# Designing a minibinder for a Leptotrichia toxin component

The target is a toxin component domain protein from a Leptotrichia toxin-antitoxin system.

Target sequence: MRKLKSYDKFKSLARKLIAEHNTNNPFDLCSLLGIKVIYEDSFKSFFGMYCKIKDEKCIIINSSHDELTRRIICSHELGHSFQDHESVLFMKENYLFGTEQVENEANYFAAALVFGNLIPNDLVNDENKKMLNDLIRYL

Starting binder: RRERFEEELREVLAELHSIFDKIYADFKAEMEAEGGSDEDIEELQAEVKSIYRSELKKFVDKLEAAYRQ

This is the structural model for those sequences.
């Protein structure tokens, strides 16, 4: 029951942000919320990371991925920014540990944000379709 | 299996180190542009190293737990 209330909180937060700012684009939301975004394109297994340094919230995005993947990852890391953590690393293997409440909260937030508007069909490809389908389970 | 696990871990740790080098370089450059002191930069480096060690420990602990199961 407590886990379900926490997950509903993060879903509601994503919906509130969309309504308040009239966008579901996580990069636009980061700009509006004062969250720094750093891009790096040289990593194989790194997807993204949330960290806070000297009270500044920061998200690092692997920019070698396609647009929809980057939106999903940034939405996930933005979810972490509303948790009381100094940092959370998102690697490919994090899905192997996918029962952790911290990661589930971020995924419920990301699903509500990403699916809060119509996804253009031309952004979907064979690689990101799997990740998108995995994210649906958090609706 | 063990060899693949150790190789993959080594690669991820190298990526993690590189991520934190990027973070430090970005924050340092901004701090220098705003006139930050050598003491401010040393404090930044210490904070970034502390976060790096914390994330490293979390990641290794998770992998060790999964490996034993």
């Amino acid at each position: 029951m407590r886990k379900l209330k926490s997950y509903d909180k993060f879903k509601s937060l994503a919906r509130k942000l969309i309504a308040e700012h009239n966008t579901n684009n996580p990069f636009d939301l980061c700009s509006l919320l004062g969250i720094k975004v750093i891009y790096e394109d040289s990593f194989k297994s790194f997807f993204g990371m949330y960290c806070k340094i000297k009270d500044e919230k920061c998200i690092i995005i692997n920019s070698s991925h396609d647009e929809l993947t980057r939106r999903i990852i940034c939405s996930h890391e933005l979810g972490h920014s509303f948790q009381d953590h100094e940092s959370v690393l998102f690697m490919k293997e994090n899905y192997l540990f996918g029962t952790e409440q911290v990661e589930n909260e971020a995924n419920y937030f990301a699903a509500a944000l990403v699916f809060g508007n119509l996804i253009p069909n031309d952004l979907v490809n064979d690689e990101n379709k799997k990740m998108l389908n995995d994210l649906i389970r958090y609706l | 299996r063990r060899e693949r696990f150790e190789e993959e871990l080594r690669e991820v740790l190298a990526e993690l180190h590189s991520i934190f080098d990027k973070i430090y370089a970005d924050f340092k450059a901004e701090m220098e542009a705003e006139g930050g002191s050598d003491e401010d930069i040393e404090e930044l480096q210490a904070e970034v190293k502390s976060i790096y060690r914390s994330e490293l420990k979390k990641f290794v602990d998770k992998l060790e737990a999964a490996y034993r199961q």

Every structure and binding outcome here is predicted by computation; none is measured in a laboratory.

## The target's strands and exposed lysines

Do the binder replacements E8D, L16M, D26E and E55M strengthen binding over the starting design? No, predicted binding weakens, so the starting design stays. On the binder's first helix, Asp8 and Met16 only graze the target, and lengthening Asp26 to glutamate loses the salt bridge to target Lys36. On the second helix, Met55 rests against target Leu89 but cannot keep glutamate's hydrogen bond to target Ser87. These polar losses may explain the decline.

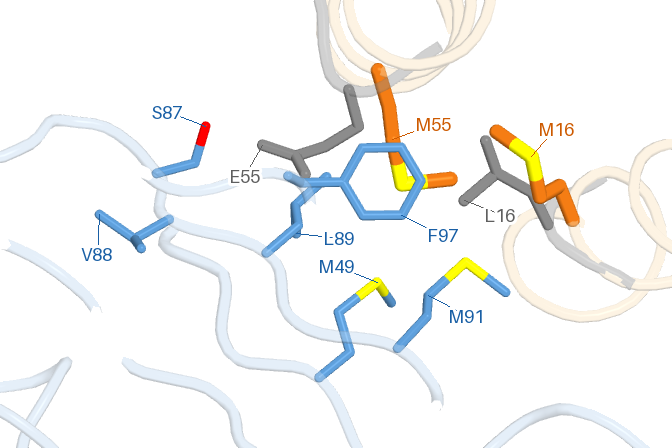
E55M and L16M near target Met49, Ser87, Leu89 and Phe97, with old side chains gray, new ones orange and target residues blue. Each close-up shows one of several predicted models, with close polar atoms joined by dashes; some don't hold up in repeat predictions, and the text doesn't count them.

Do E30D and E43D hurt binding? No, they are predicted to help, and both are carried forward. Each keeps its charge on a shorter side chain. Binder Asp30 still pairs with target Lys36 but, in this model, avoids the negative charge of target Glu56. That relief might outweigh the salt bridge to target Lys54 lost at position 43, on the second helix.

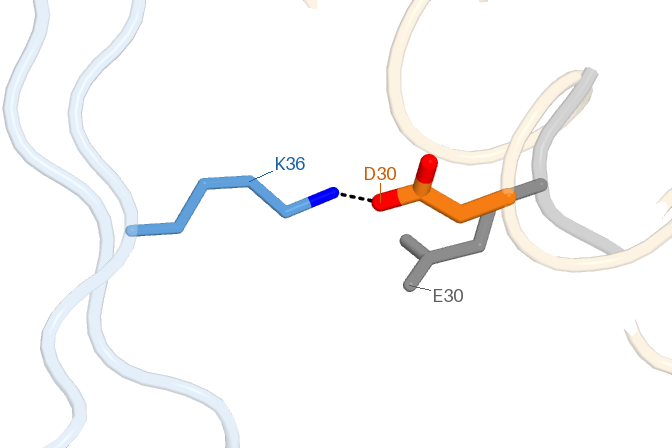
E30D beside target Lys36.

## The target's Phe43 loop and the patch around Ile53

Is a variant with E15R, F20G, F27W and E55D worth pursuing? No, it is predicted to bind far worse. In the best design so far, Glu15 hydrogen-bonds to the target loop at Lys44 and Ser45, Phe20 touches target Met49, and Phe27 lies against target Lys36, Ile53, Glu56 and Cys58. The variant alters all of these first-helix residues and cannot be placed reliably, so its own contacts are unknown.

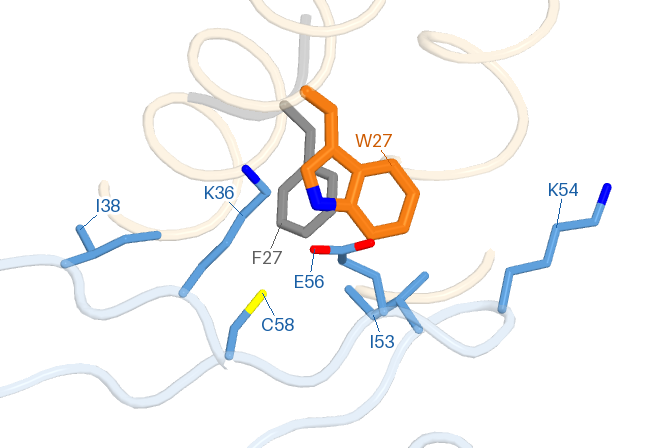
F27W among target Lys36, Ile53, Glu56 and Cys58.

Do E15S, I19F, D26T and F27L bring stronger binding? No, computed binding falls sharply. Binder Phe19 reaches more of the target than isoleucine does, and Leu27 keeps the old ring's neighbours. But Ser15 loses the hydrogen bonds to the target loop, and neutral Thr26 loses the salt bridge to target Lys36. Broader packing apparently cannot compensate.

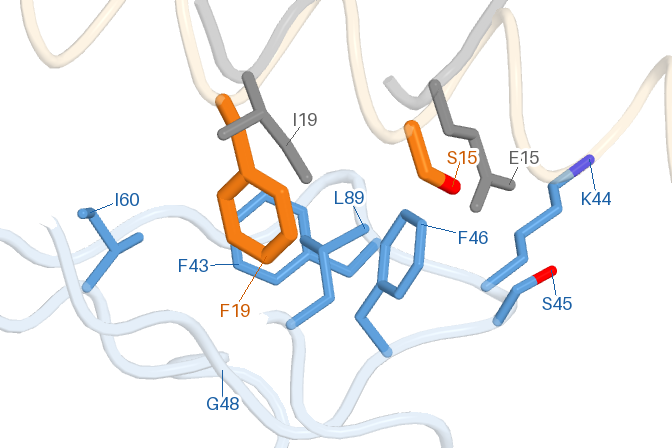
I19F and E15S with target Phe43, Lys44, Ser45, Phe46 and Ile60.

Do V12Y, L16V, F27N and I51H hurt binding? Yes, badly, according to the prediction, and no dependable arrangement emerges. Before the change, binder Leu16 meets target Leu89, while Phe27 and Ile51 both meet target Ile53. Asparagine and histidine are plausibly too polar for that hydrocarbon surface.

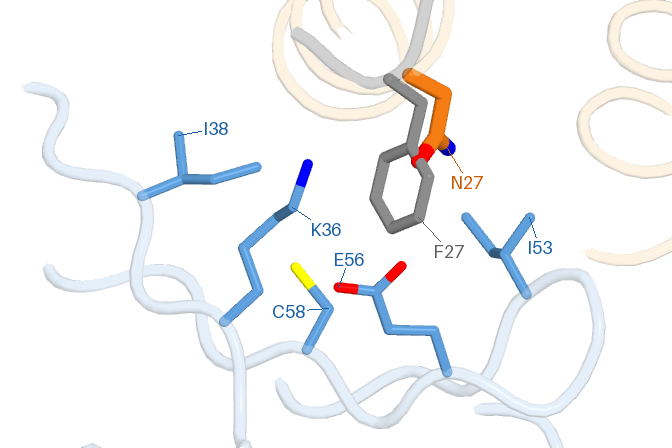
F27N, with the variant laid onto the earlier design's pose, near target Lys36, Ile53 and Cys58.

Is the combination V12I, I19M, D26S and E32L worth keeping? No, its modelled binding is worse. Binder Ile12 and Met19 extend the nonpolar contact, while position 32 stays off the interface. Ser26 offers target Lys36 a hydrogen bond in place of a salt bridge, and the second helix loses contacts with target Ile53 and Ser87. Either could contribute.

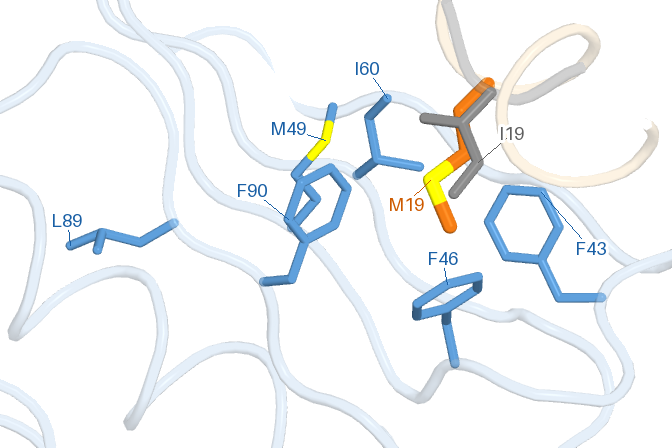
I19M among target Phe43, Phe46, Met49 and Ile60.

Does I19M with E55A improve on the best design so far? No, binding is predicted to weaken. Binder Met19 adds target Met49 to its neighbours, but Ala55 gives up the hydrogen bond to target Ser87 and has no lasting contact. With a gain and a loss arriving together, the contacts do not settle the cause.

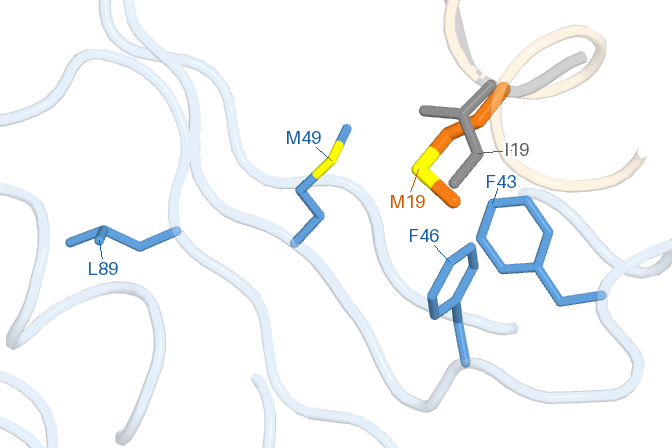
I19M beside target Phe43, Phe46, Met49 and Leu89.

Do L16F and F27M harm binding? Yes, the predicted loss is large, and the binder's placement becomes uncertain. Both positions remain hydrophobic, which suggests that shape matters too. A ring at 16 may crowd target Leu89, or a flexible methionine at 27 may cover the target's Ile53 patch less well than a flat ring.

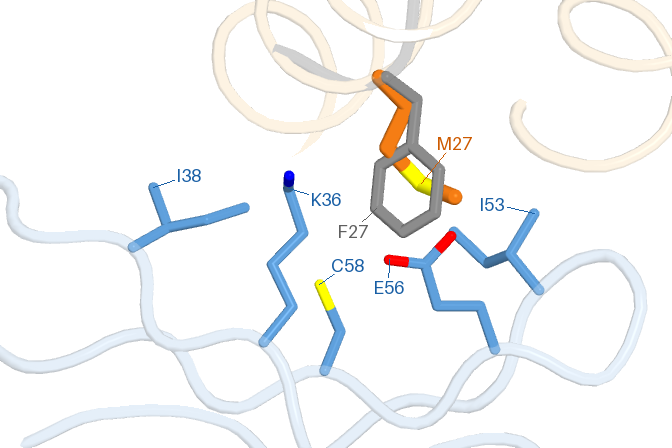
F27M with target Lys36, Ile38, Ile53, Glu56 and Cys58.

Is there promise in I19E, F27Y and D30Y? No, the variant is expected to bind far worse, and it has no trustworthy bound structure. The old contacts suggest possible reasons: binder Glu19 brings charge to a position that faces target Phe43 and Phe46, Tyr27 adds a hydroxyl to a well-surrounded ring, and Tyr30 cannot form a salt bridge with target Lys36.

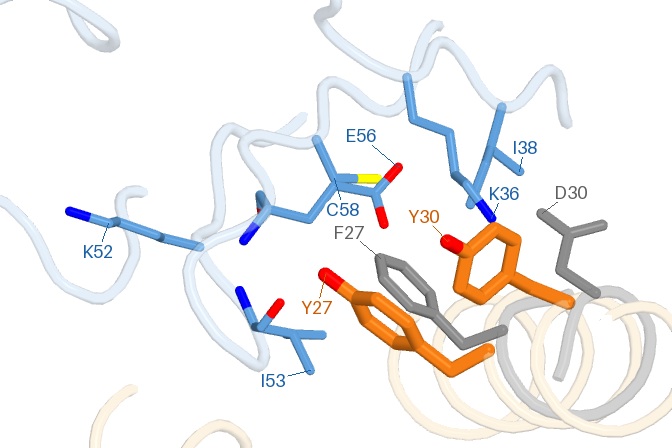
F27Y and D30Y, with the variant laid onto the earlier design's pose, near target Lys36, Ile53 and Glu56.

Do E15F and I19M make binding stronger? No, predicted binding is much weaker. Binder Phe15 lies against target Phe43 and Phe46, and Met19 meets target Glu40, Phe46 and Ile60. An aromatic cluster looks attractive, but a phenyl ring cannot replace glutamate's hydrogen bonds to the loop backbone and target Ser45. Their loss is a likely cost.

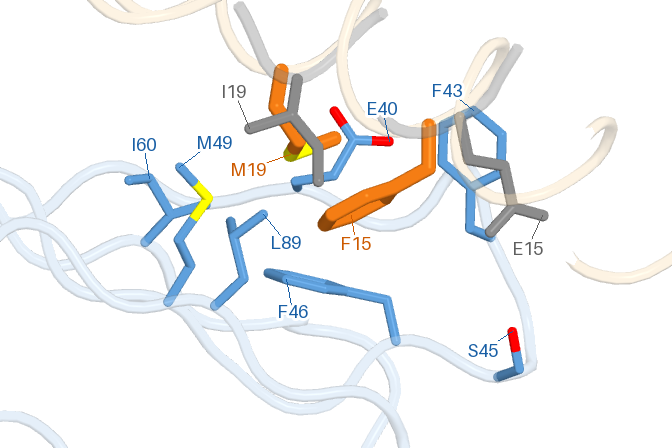
E15F and I19M near target Glu40, Phe43, Ser45, Phe46 and Ile60.

## Along the binder's second helix

Do E47A, E55A and F59A hurt binding? No, they are predicted to help, and this becomes the best design so far. Binder Ala47 still touches target Lys54 but loses the hydrogen bond to its backbone, while Ala55 and Ala59 only brush the target strand from Ser87 to Met91. On the first helix, Leu16 switches from target Leu89 to Phe46, and Lys22 gains a hydrogen bond to the backbone of target Tyr39. Smaller side chains may let the helices settle differently, though the contacts do not clearly explain the gain.

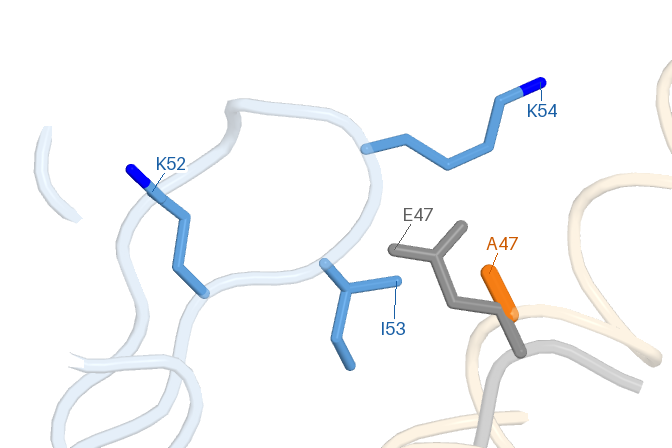
E47A beside target Lys52, Ile53 and Lys54.

Is a variant with E15R, L44M, K58R and A66E worth pursuing? No, its computed binding is far worse. The binder shifts, Arg58 leaves target Ser87 for Phe97, and Met44 and Glu66 make little or no contact. Arg15 still hydrogen-bonds to target Ser45 but loses the loop backbone, perhaps because arginine's side chain donates hydrogen bonds where glutamate's accepts them.

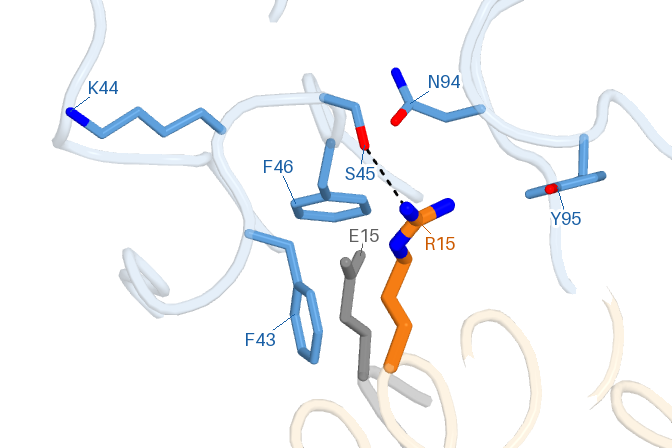
E15R with target Phe43, Lys44, Ser45 and Phe46.

## Around the target's Lys36 and Lys54

Do F27V and D43E bring stronger binding? No, predicted binding drops steeply. Binder Glu43 recovers its salt bridge to target Lys54, but Val27 reaches only target Lys36, losing Ile53, Glu56 and Cys58. Short, branched valine is the likelier culprit, although the two replacements are not tested separately.

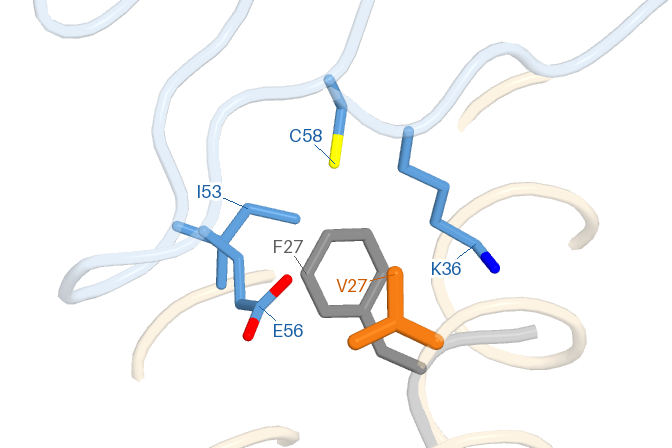
F27V near target Lys36, Ile53, Glu56 and Cys58.

Do D26G, D30T, D43E and K62D hurt binding? Yes, the predicted damage is severe, leaving no reliable placement. In the best design so far, Asp26 and Asp30 pair with target Lys36, though Asp30 again sits near target Glu56. Removing those acids probably costs attraction, and glycine may loosen the helix. Binder Asp62 is also a poor substitute for a lysine that hydrogen-bonds to the backbone of target Leu89 and leans on target Met91.

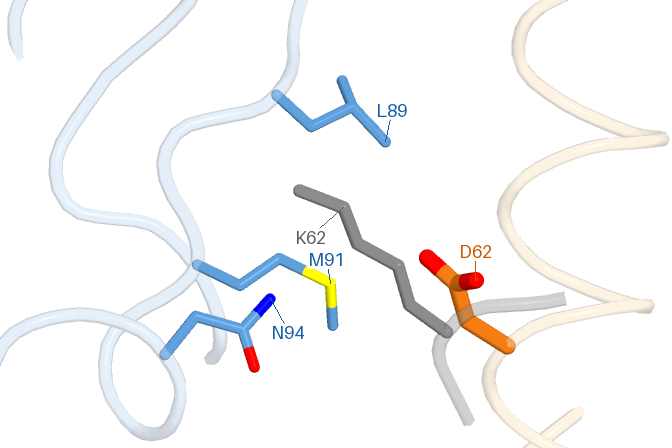
K62D near target Leu89, Met91 and Asn94.

## The middle of the first helix and the target's Ser87 strand

Is the set E15I, L16K, F20Y and L44F worth taking further? No, it binds far worse in the prediction. Binder Ile15 cannot hydrogen-bond to the loop through its side chain, and charged Lys16 leaves target Phe46 for Leu89. Tyr20 keeps target Met49 and Phe44 meets target Ile53, but the binder shifts and its Phe27 loses that same isoleucine. The new contacts seem to displace more useful ones.

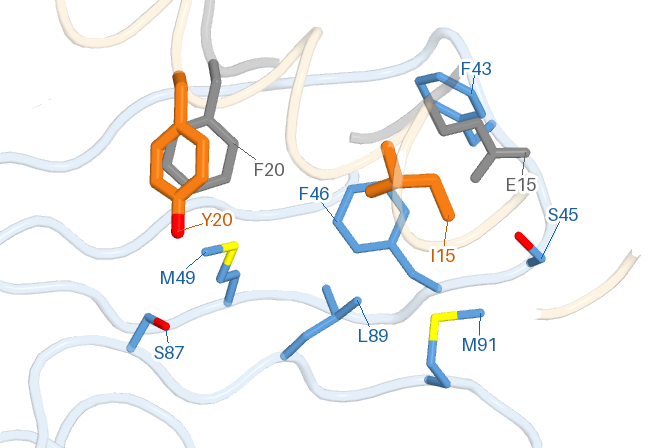
E15I and F20Y with target Phe43, Phe46, Met49 and Met91.

Do L13K, I19M, I23V and K62E strengthen binding? No, modelled binding weakens, and the binder sits in a different pose. Its positions 19 and 23, formerly against target Ile60, now meet target Lys54 and Ile53 respectively. Glu62 loses lysine's hold on the target, and position 13 remains out of contact. Such a rearrangement says little about any single replacement.

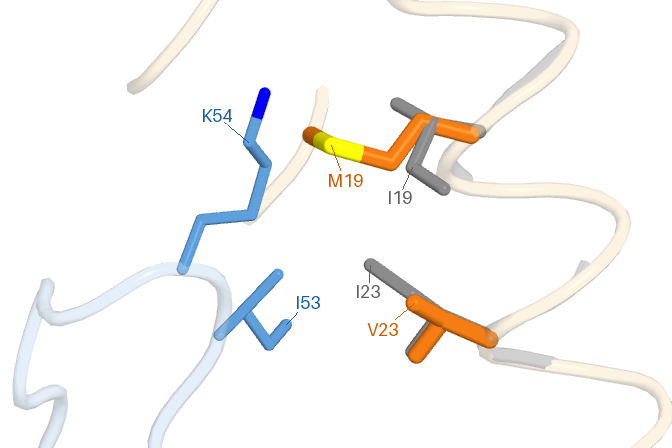
I19M and I23V, with the old binder laid onto the new pose, beside target Ile53 and Lys54.

Do E11Q, I19M, K22L and I51V hurt binding? No, predicted binding improves, and all four are carried forward. Binder Met19 lies among target Phe43, Phe46 and Met49, a nonpolar cluster that may suit its flexible chain. Val51 adds contact with target Ile53, Gln11 skims the loop, and Leu22 rests on target Glu40 without lysine's salt bridge. Since I19M also appears in losing variants, any benefit from it probably depends on the surrounding sequence.

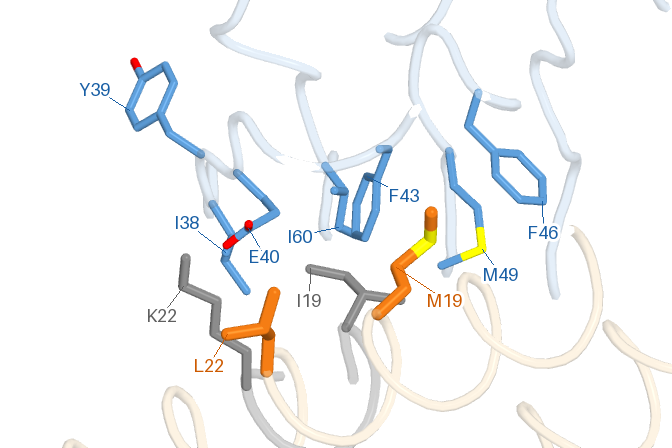
I19M and K22L among target Ile38, Glu40, Phe43, Phe46 and Met49.

Are S50R and K58Q worth pursuing? Not for binding, which is predicted to stay about the same, so neither is kept. Binder Arg50, like serine, only grazes target Glu86. Gln58 retains the hydrogen bond to the backbone of target Ser87 and adds another at target Leu89. Lysine's charge seems dispensable here, and the extra contact brings no evident gain.

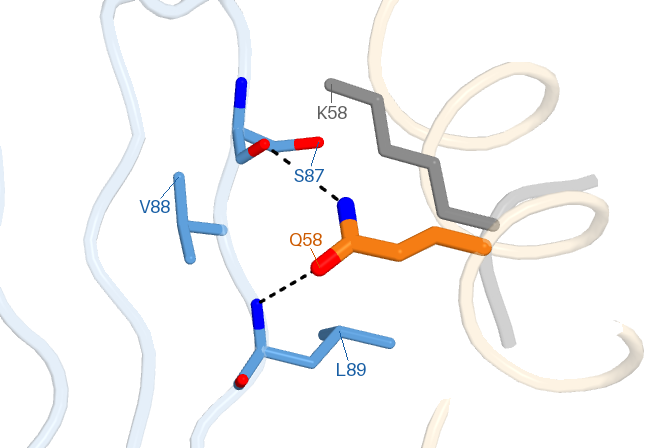
K58Q beside target Ser87, Val88 and Leu89.

## The interface as a whole

The best design overall comes from round 17 and is predicted to bind far better than the start, with a confidently modelled interface. It carries E11Q, I19M, K22L, E30D, E43D, E47A, I51V, E55A and F59A.

Final binder: RRERFEEELRQVLAELHSMFDLIYADFKADMEAEGGSDEDIEDLQAAVKSVYRSALKKAVDKLEAAYRQ

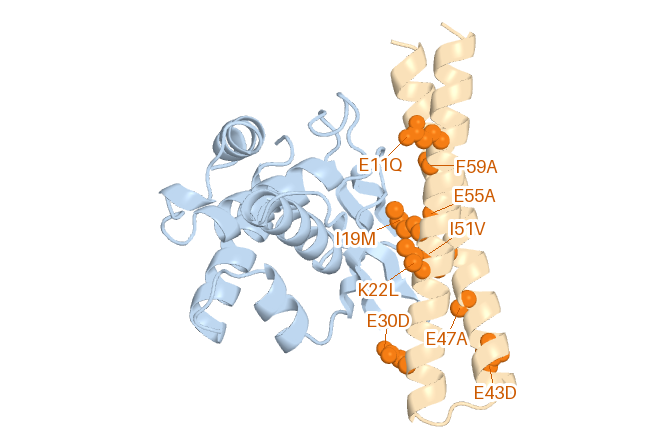
The final complex, with the target pale blue, the binder pale orange and side chains that differ from the start as orange spheres.

What, then, does this target want? Every round changes several residues, so each preference is an inference. The predictions favor an interface carried mainly by the binder's first helix, with Glu15 hydrogen-bonding to the target loop at Lys44 and Ser45, and Phe27 covering target Lys36, Ile53, Glu56 and Cys58. Every variant that replaces either binder residue fares far worse, even with another aromatic ring at 27.

Along that helix, the predictions favor nonpolar Val12, Leu16, Met19, Phe20 and Ile23 against the target's Phe43, Phe46, Met49, Ile60 and Met91, with aspartates at binder positions 26 and 30 facing target Lys36. On the second helix, they favor alanines at 47, 55 and 59 taken together, valines at 48 and 51 against target Ile53, lysine or glutamine at 58 to reach the target's backbone, and lysine at 62.

They argue against trading the hydrogen bonds of binder Glu15 for hydrophobic bulk, giving up the salt bridge of binder Asp26, placing charge at 16 or 19, and putting an acid at 62.